# Interface mutations in a minibinder against ribosomal protein uS15

The target was small ribosomal subunit protein uS15 from *Mesomycoplasma hyopneumoniae*.

Target sequence: MISKARKQEIILKFGKNPKNTGNTSVQIALLTEDIERLKLHFLKNKKDKHSMRGFIAKVNKRKKLLNYLRINSFDTYKETIEALNIRK

Starting binder sequence: SEEEEEEEEEEEEEDERELIELEKELDAILTIVQRLFNAFEALEKGGGGGGDDDEEEALQDALIKAIMKFIKKEEKVDAKAKKIFKKKEAKQ

All structures and effects described here were computed from models of the binding interface, not measured.

## The central helices and the binder's C-terminal end

The first mutant was L30Y+Q60E. Binder L30 lay against target V59 and N60, while Q60 grazed target K47. It ranked worse than the starting design, which remained the running best. Y30 contacted target V59 and K63 and hydrogen-bonded to N60, but binder Q34 lost its own bond to that asparagine. E60 made only marginal contacts. The bulkier tyrosine may simply have traded one polar interaction for another.

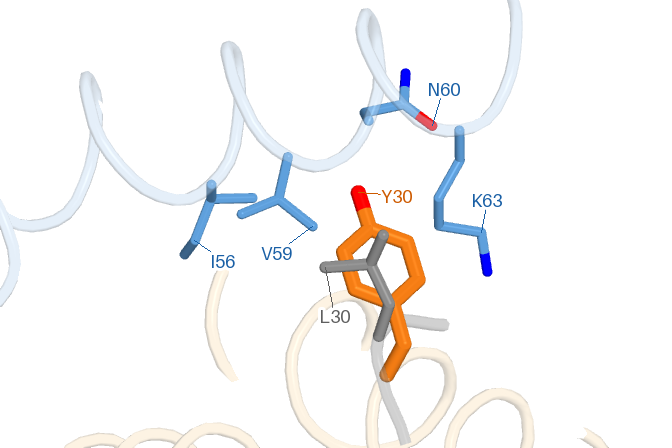
L30Y near target I56, V59, N60 and K63, with the old side chain gray, the new one orange and target residues blue. These views use one predicted model apiece and draw its polar contacts as dashes; the text follows the consensus of the predictions, so the two can differ.

In I64T+A81R+E89R, the original I64 touched target K46 and M52, A81 skimmed target N85, and E89 had no stable partner. The predicted effect was positive, and this became the running best. T64 contacted target F42 and K46 and hydrogen-bonded to the K46 backbone. R81 reached target I81 and N85, while R89 brushed target I86. The threonine hydroxyl and the longer reach at position 81 could both have contributed.

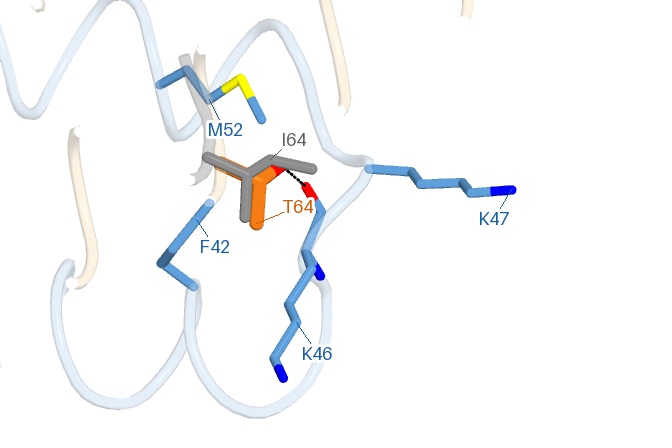
I64T among target F42, K46, K47 and M52.

F85V+K88Y replaced binder F85, which rested on target I81 and E82, and binder K88, which had no lasting contact. The mutant ranked better and was carried forward. V85 settled among target F74, Y77, K78 and I81, with a backbone hydrogen bond to K78. Y88 met target F74 and K78 and hydrogen-bonded to D75. On the first helix, E16 and L19 engaged target R70, although some central contacts disappeared. A compact side chain near an aromatic one probably fitted this largely hydrophobic patch more closely.

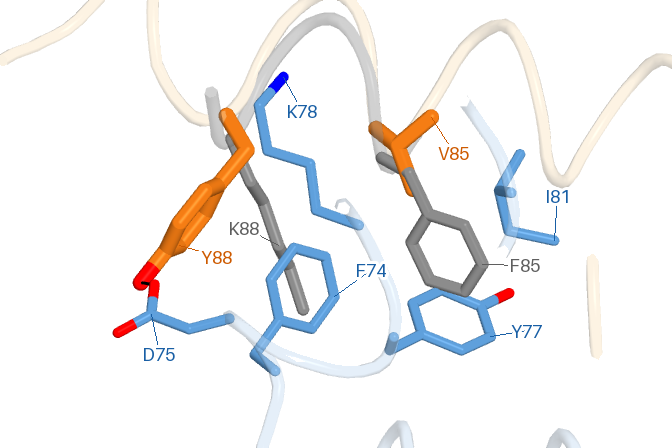
F85V+K88Y near target F74, D75, Y77, K78 and I81, with the old binder laid onto the new pose.

Next came E23H+Y88Q. E23 had contacted target K63 and hydrogen-bonded to N67, while Y88 engaged target F74, D75 and K78. The predicted effect was strongly negative. The pose shifted, H23 bonded to the backbone of target R87 and K88, Q88 had no consistent partner, and binder E16 and L19 left target R70. Removing both an acid near a target lysine and an aromatic contact may have unseated this end of the binder.

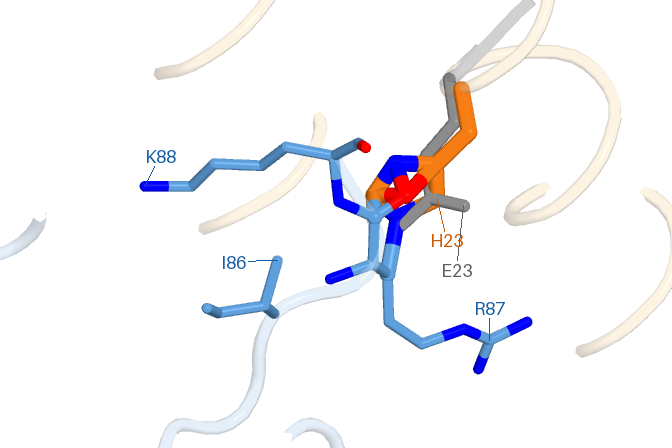
E23H near target I86, R87 and K88, with the old binder superimposed on the new pose.

## The surface around target M52 and its flanks

F37M+I67L altered both helices. F37 had spanned target K49, M52, R53 and I56, whereas I67 touched only target M52. This mutant ranked better and became the running best. M37 retained target M52 and R53, and L67 reached target F42, M52 and F55. Binder Q34 now contacted target I56, and N38 hydrogen-bonded to target R53. Leucine's shape may have suited the hydrophobic cluster while flexible methionine made room for its neighbors, but their contributions were not separated.

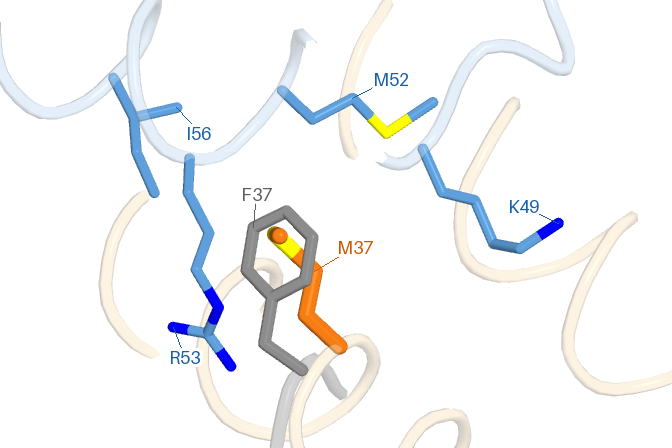
F37M beside target K49, M52, R53 and I56.

E41K+E75L replaced glutamates that formed salt bridges with target R53 and K39, respectively. It ranked far worse. K41 found no stable partner, and L75 only grazed target K39. Both bridges were gone, suggesting that these basic target residues favored acidic partners over a positive or nonpolar side chain.

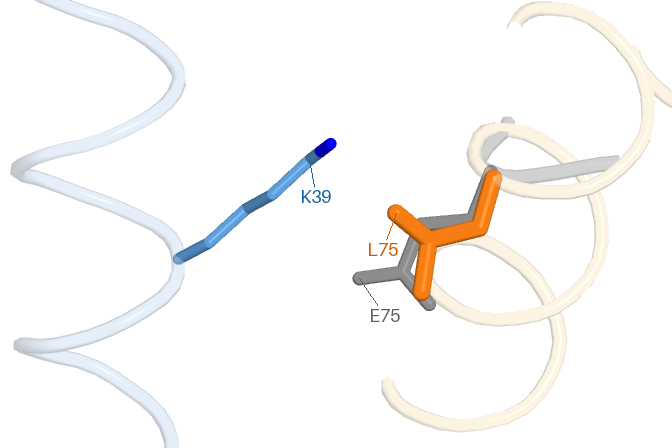
E75L beside target K39.

In L30M+Q92E, L30 had touched target N60, and the terminal Q92 had no persistent contact. The predicted effect was neutral, and neither mutation was kept. M30 contacted target I56 as well as N60, while binder Q34 lost its contact with that isoleucine, so the gain and loss may have canceled.

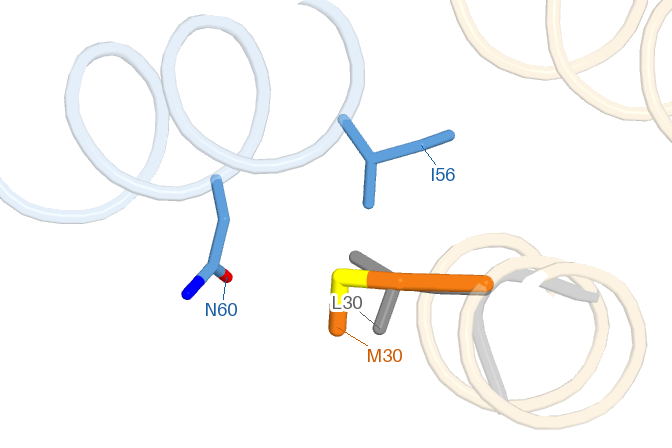
L30M near target I56 and N60.

F40Y+E75D+R81Q changed F40, which lay against target K49, and E75, which paired with target K39. Binder R81 had rested on target L66 and I81, close to the like-charged R62. The mutant ranked worse. Y40 added a hydrogen bond to target K49 and D75 preserved the salt bridge, but Q81 only skimmed target L66, Y77 and I81. Binder L30 and Q34 also lost contacts. Arginine's long side chain may have been worth more in packing than it cost in repulsion.

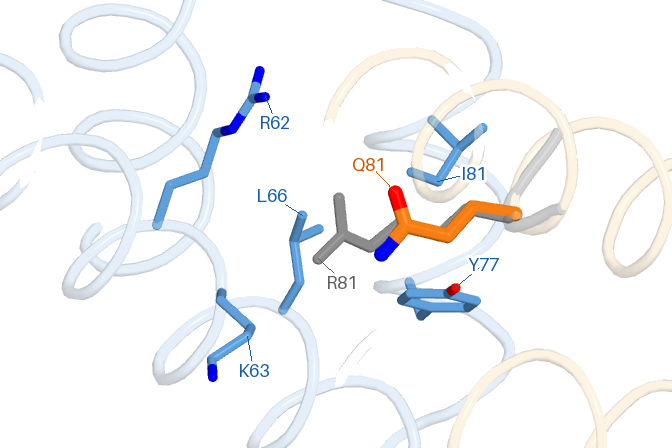
R81Q among target R62, K63, L66, Y77 and I81.

## Along the helices toward the target's C-terminal region

K24A+I32E changed first-helix residues that had no regular contact with the target. The ranking was essentially unchanged, and the running best stood. Neither new residue engaged the target, which probably explains the neutral result, although binder R89 lost a contact with target K78.

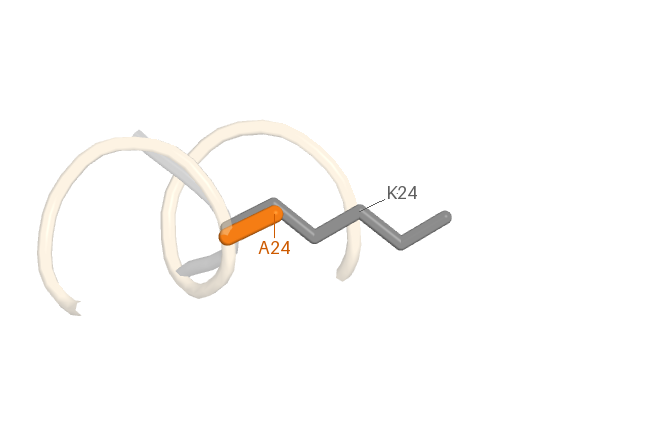
K24A, with no target residue close enough to be drawn.

L30M+K82A revisited L30, against target N60, and removed a lysine that touched and hydrogen-bonded to target N85. It ranked about level with the running best and was not adopted. M30 again added target I56, A82 only brushed target I81, and binder D78 gained a salt bridge with target R62. The lysine's hydrogen bond appeared dispensable, or was offset by the new contacts.

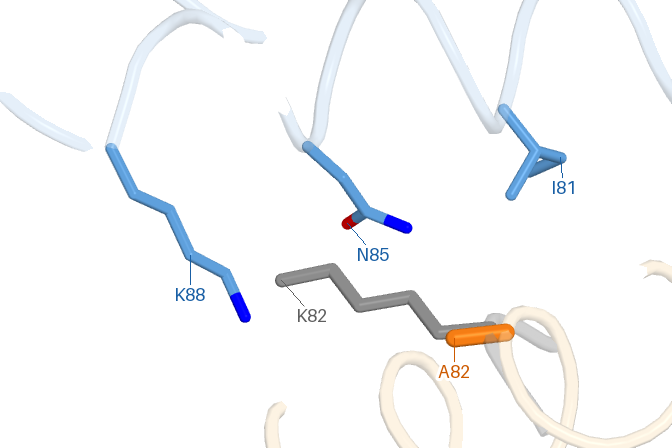
K82A near target I81, N85 and K88.

In V85T+K86P, V85 had nestled against target Y77, K78 and I81, while K86 had no stable partner. A large negative effect was predicted. T85 merely grazed target N85, P86 stayed unengaged, and the first helix lost contacts with target R70 and K63. Threonine put a hydroxyl at a largely nonpolar site, and proline tends to disrupt helices, so either could have dislodged this end.

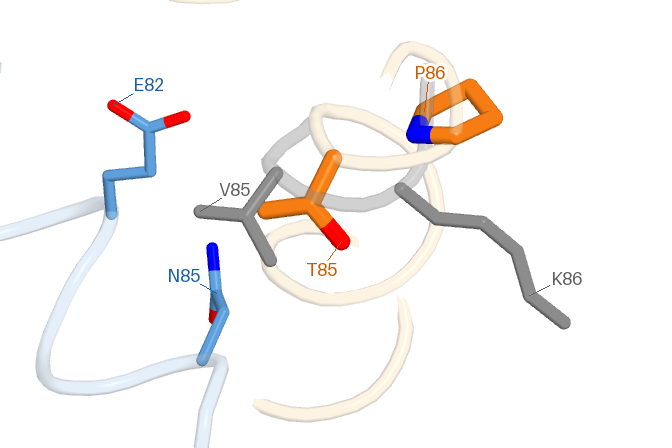
V85T+K86P near target E82 and N85, with the old binder laid onto the new pose.

E16T+L26R+E74Y followed. E16 had formed a salt bridge with target R70, L26 lightly touched target V59, and E74 bridged target K39 and R62 while contacting V59. The mutant ranked far worse. It could not be placed reliably on the target, so its contacts were unknown. Removing acids and adding an arginine opposite a basic surface was a plausible cause.

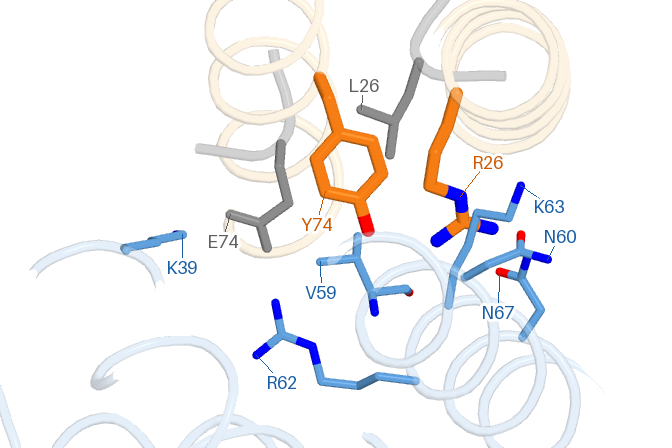
E74Y and L26R near target K39, V59, N60, R62, K63 and N67, with the mutant laid onto the earlier design's pose.

E16R+R81F+K82R also replaced the partner of target R70, along with R81, against target L66 and I81, and K82, bonded to target N85. Its predicted effect was strongly negative. In a shifted pose, R16 had no lasting contact, F81 met target R87, and R82 only skimmed target N85. Binder L19 and E23 lost their contacts with target R70, K63 and N67. Both mutants at position 16 removed the acid, consistent with a useful salt bridge, though neither isolated it.

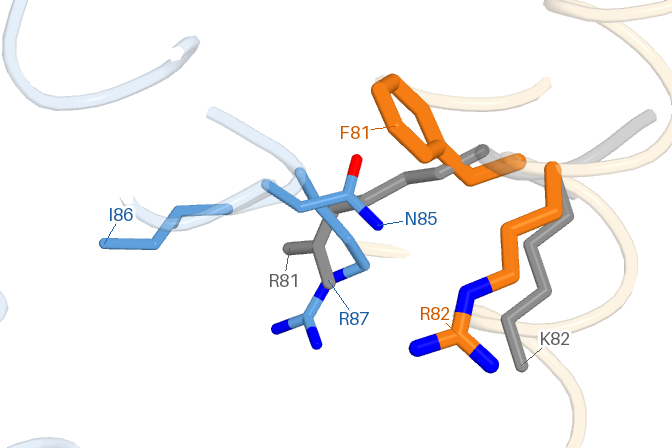
R81F and K82R near target N85, I86 and R87, with the old binder superimposed on the new pose.

## The face around target F42, K49 and I56

M37F+L63I+A90L restored phenylalanine where M37 touched target M52 and R53. L63 had rested on target K49 and M52, and A90 was unengaged. This combination ranked worse. F37 added target K49, but I63 only grazed the leucine's former partners, and L90 remained free. Binder Q34 and N38 lost their contacts with target I56 and R53, respectively. This fitted the idea that methionine left its neighbors room, although looser packing at position 63 could also have been responsible.

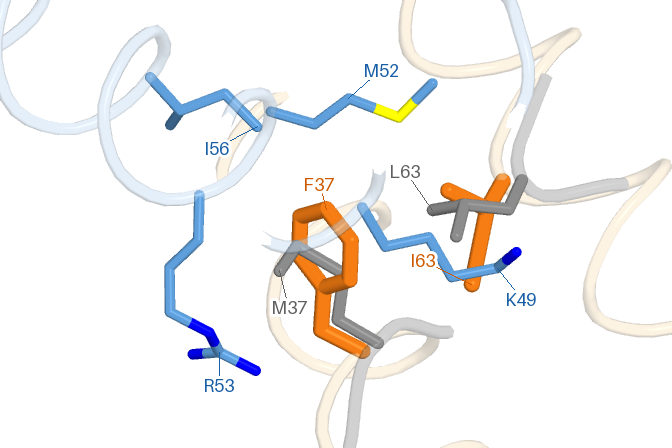
M37F and L63I beside target K49, M52, R53 and I56.

Before F40L+I71W, F40 contacted target K49, and I71 contacted target K39 and F55. The predicted effect was negative. Both new residues retained those partners, W71 added target F42, and binder E44 formed a salt bridge with target K49. However, binder L30 and L63 lost contacts, and T64 lost its bond to the target backbone. The large indole may have disturbed the surrounding fit.

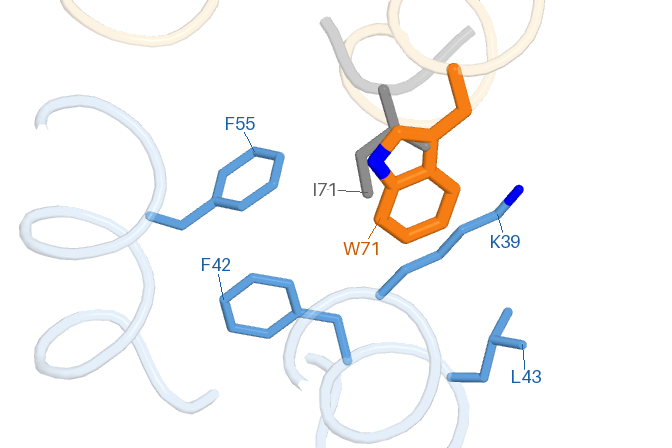
I71W among target K39, F42, L43 and F55.

M68A+K82A+Q92E changed a methionine that brushed target F42, the lysine bonded to target N85, and the free terminal residue. The ranking hardly moved, and the running best was retained. The alanines made marginal contact at most, and E92 stayed free. Binder D78 again paired with target R62, perhaps offsetting lost interactions that included the bond from T64 to the target backbone.

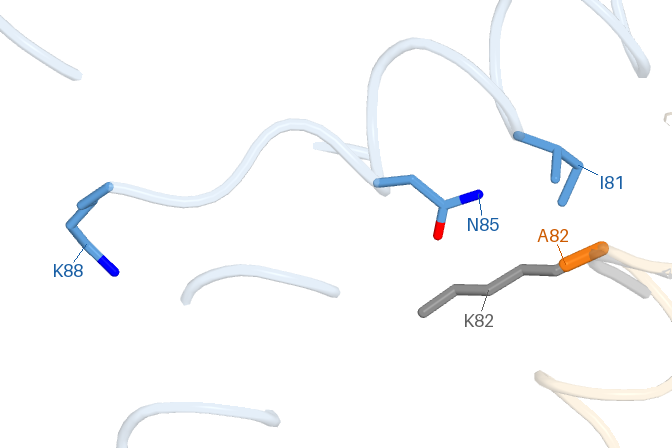
K82A beside target I81, N85 and K88.

D27G+V33N+F40M replaced residues that respectively formed a salt bridge with target K63, touched target I56, and lay against target K49. The mutant ranked worse. G27 lost the bridge, while N33 and M40 kept their partners. Glycine may also have loosened the helix, and polar asparagine was probably a poor match for target I56. Every replacement of F40 had ranked worse, but always alongside other mutations.

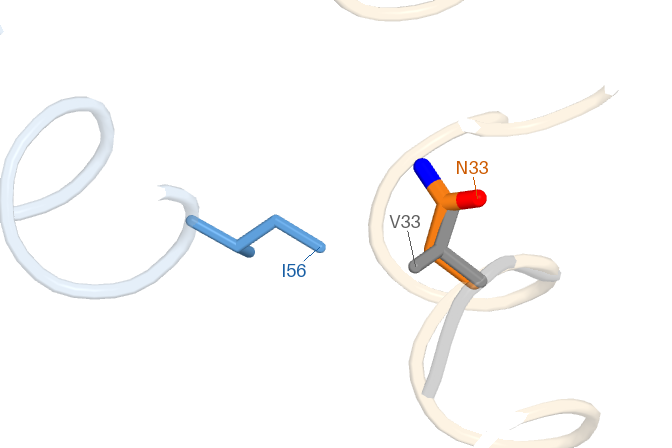
V33N beside target I56.

## The whole interface

The overall best design carried F37M+I64T+I67L+A81R+F85V+K88Y+E89R. It ranked far better than the start, and its interface was predicted with confidence.

Final binder sequence: SEEEEEEEEEEEEEDERELIELEKELDAILTIVQRLMNAFEALEKGGGGGGDDDEEEALQDALTKALMKFIKKEEKVDAKRKKIVKKYRAKQ

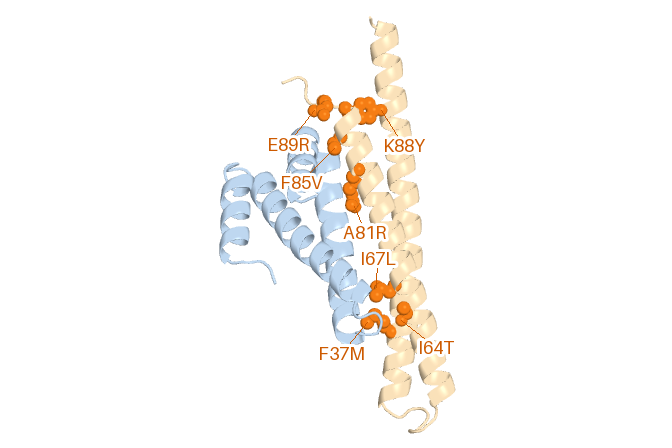
The final complex, with the target pale blue, the binder pale orange and side chains that differ from the start as orange spheres.

The predictions favored a hydrophobic center bordered by acids. Binder E16, D27 and E41 paired with target R70, K63 and R53, respectively, while E74 and E75 met target K39, and E74 also reached target R62. Binder V33, M37, L63, L67, F70 and I71, mostly medium-sized nonpolar residues, covered target F42, M52, F55, I56 and V59. Nearby, the favored design had aromatic F40 against target K49 and a small hydrogen-bonding residue, T64, at target K46. Toward the C-terminus, it placed long R81, compact nonpolar V85 and aromatic Y88 against the patch formed by target L66, F74, Y77 and I81.

Because mutations came in groups, these individual preferences remained inferences. Binder positions 24, 32, 68, 82 and 92 tolerated the changes tried, and position 30 tolerated methionine. The predictions favored avoiding the loss or reversal of interfacial negative charges, bulky aromatics at positions 30 and 71, polar replacements at 33 and 85, and glycine or proline within the helices.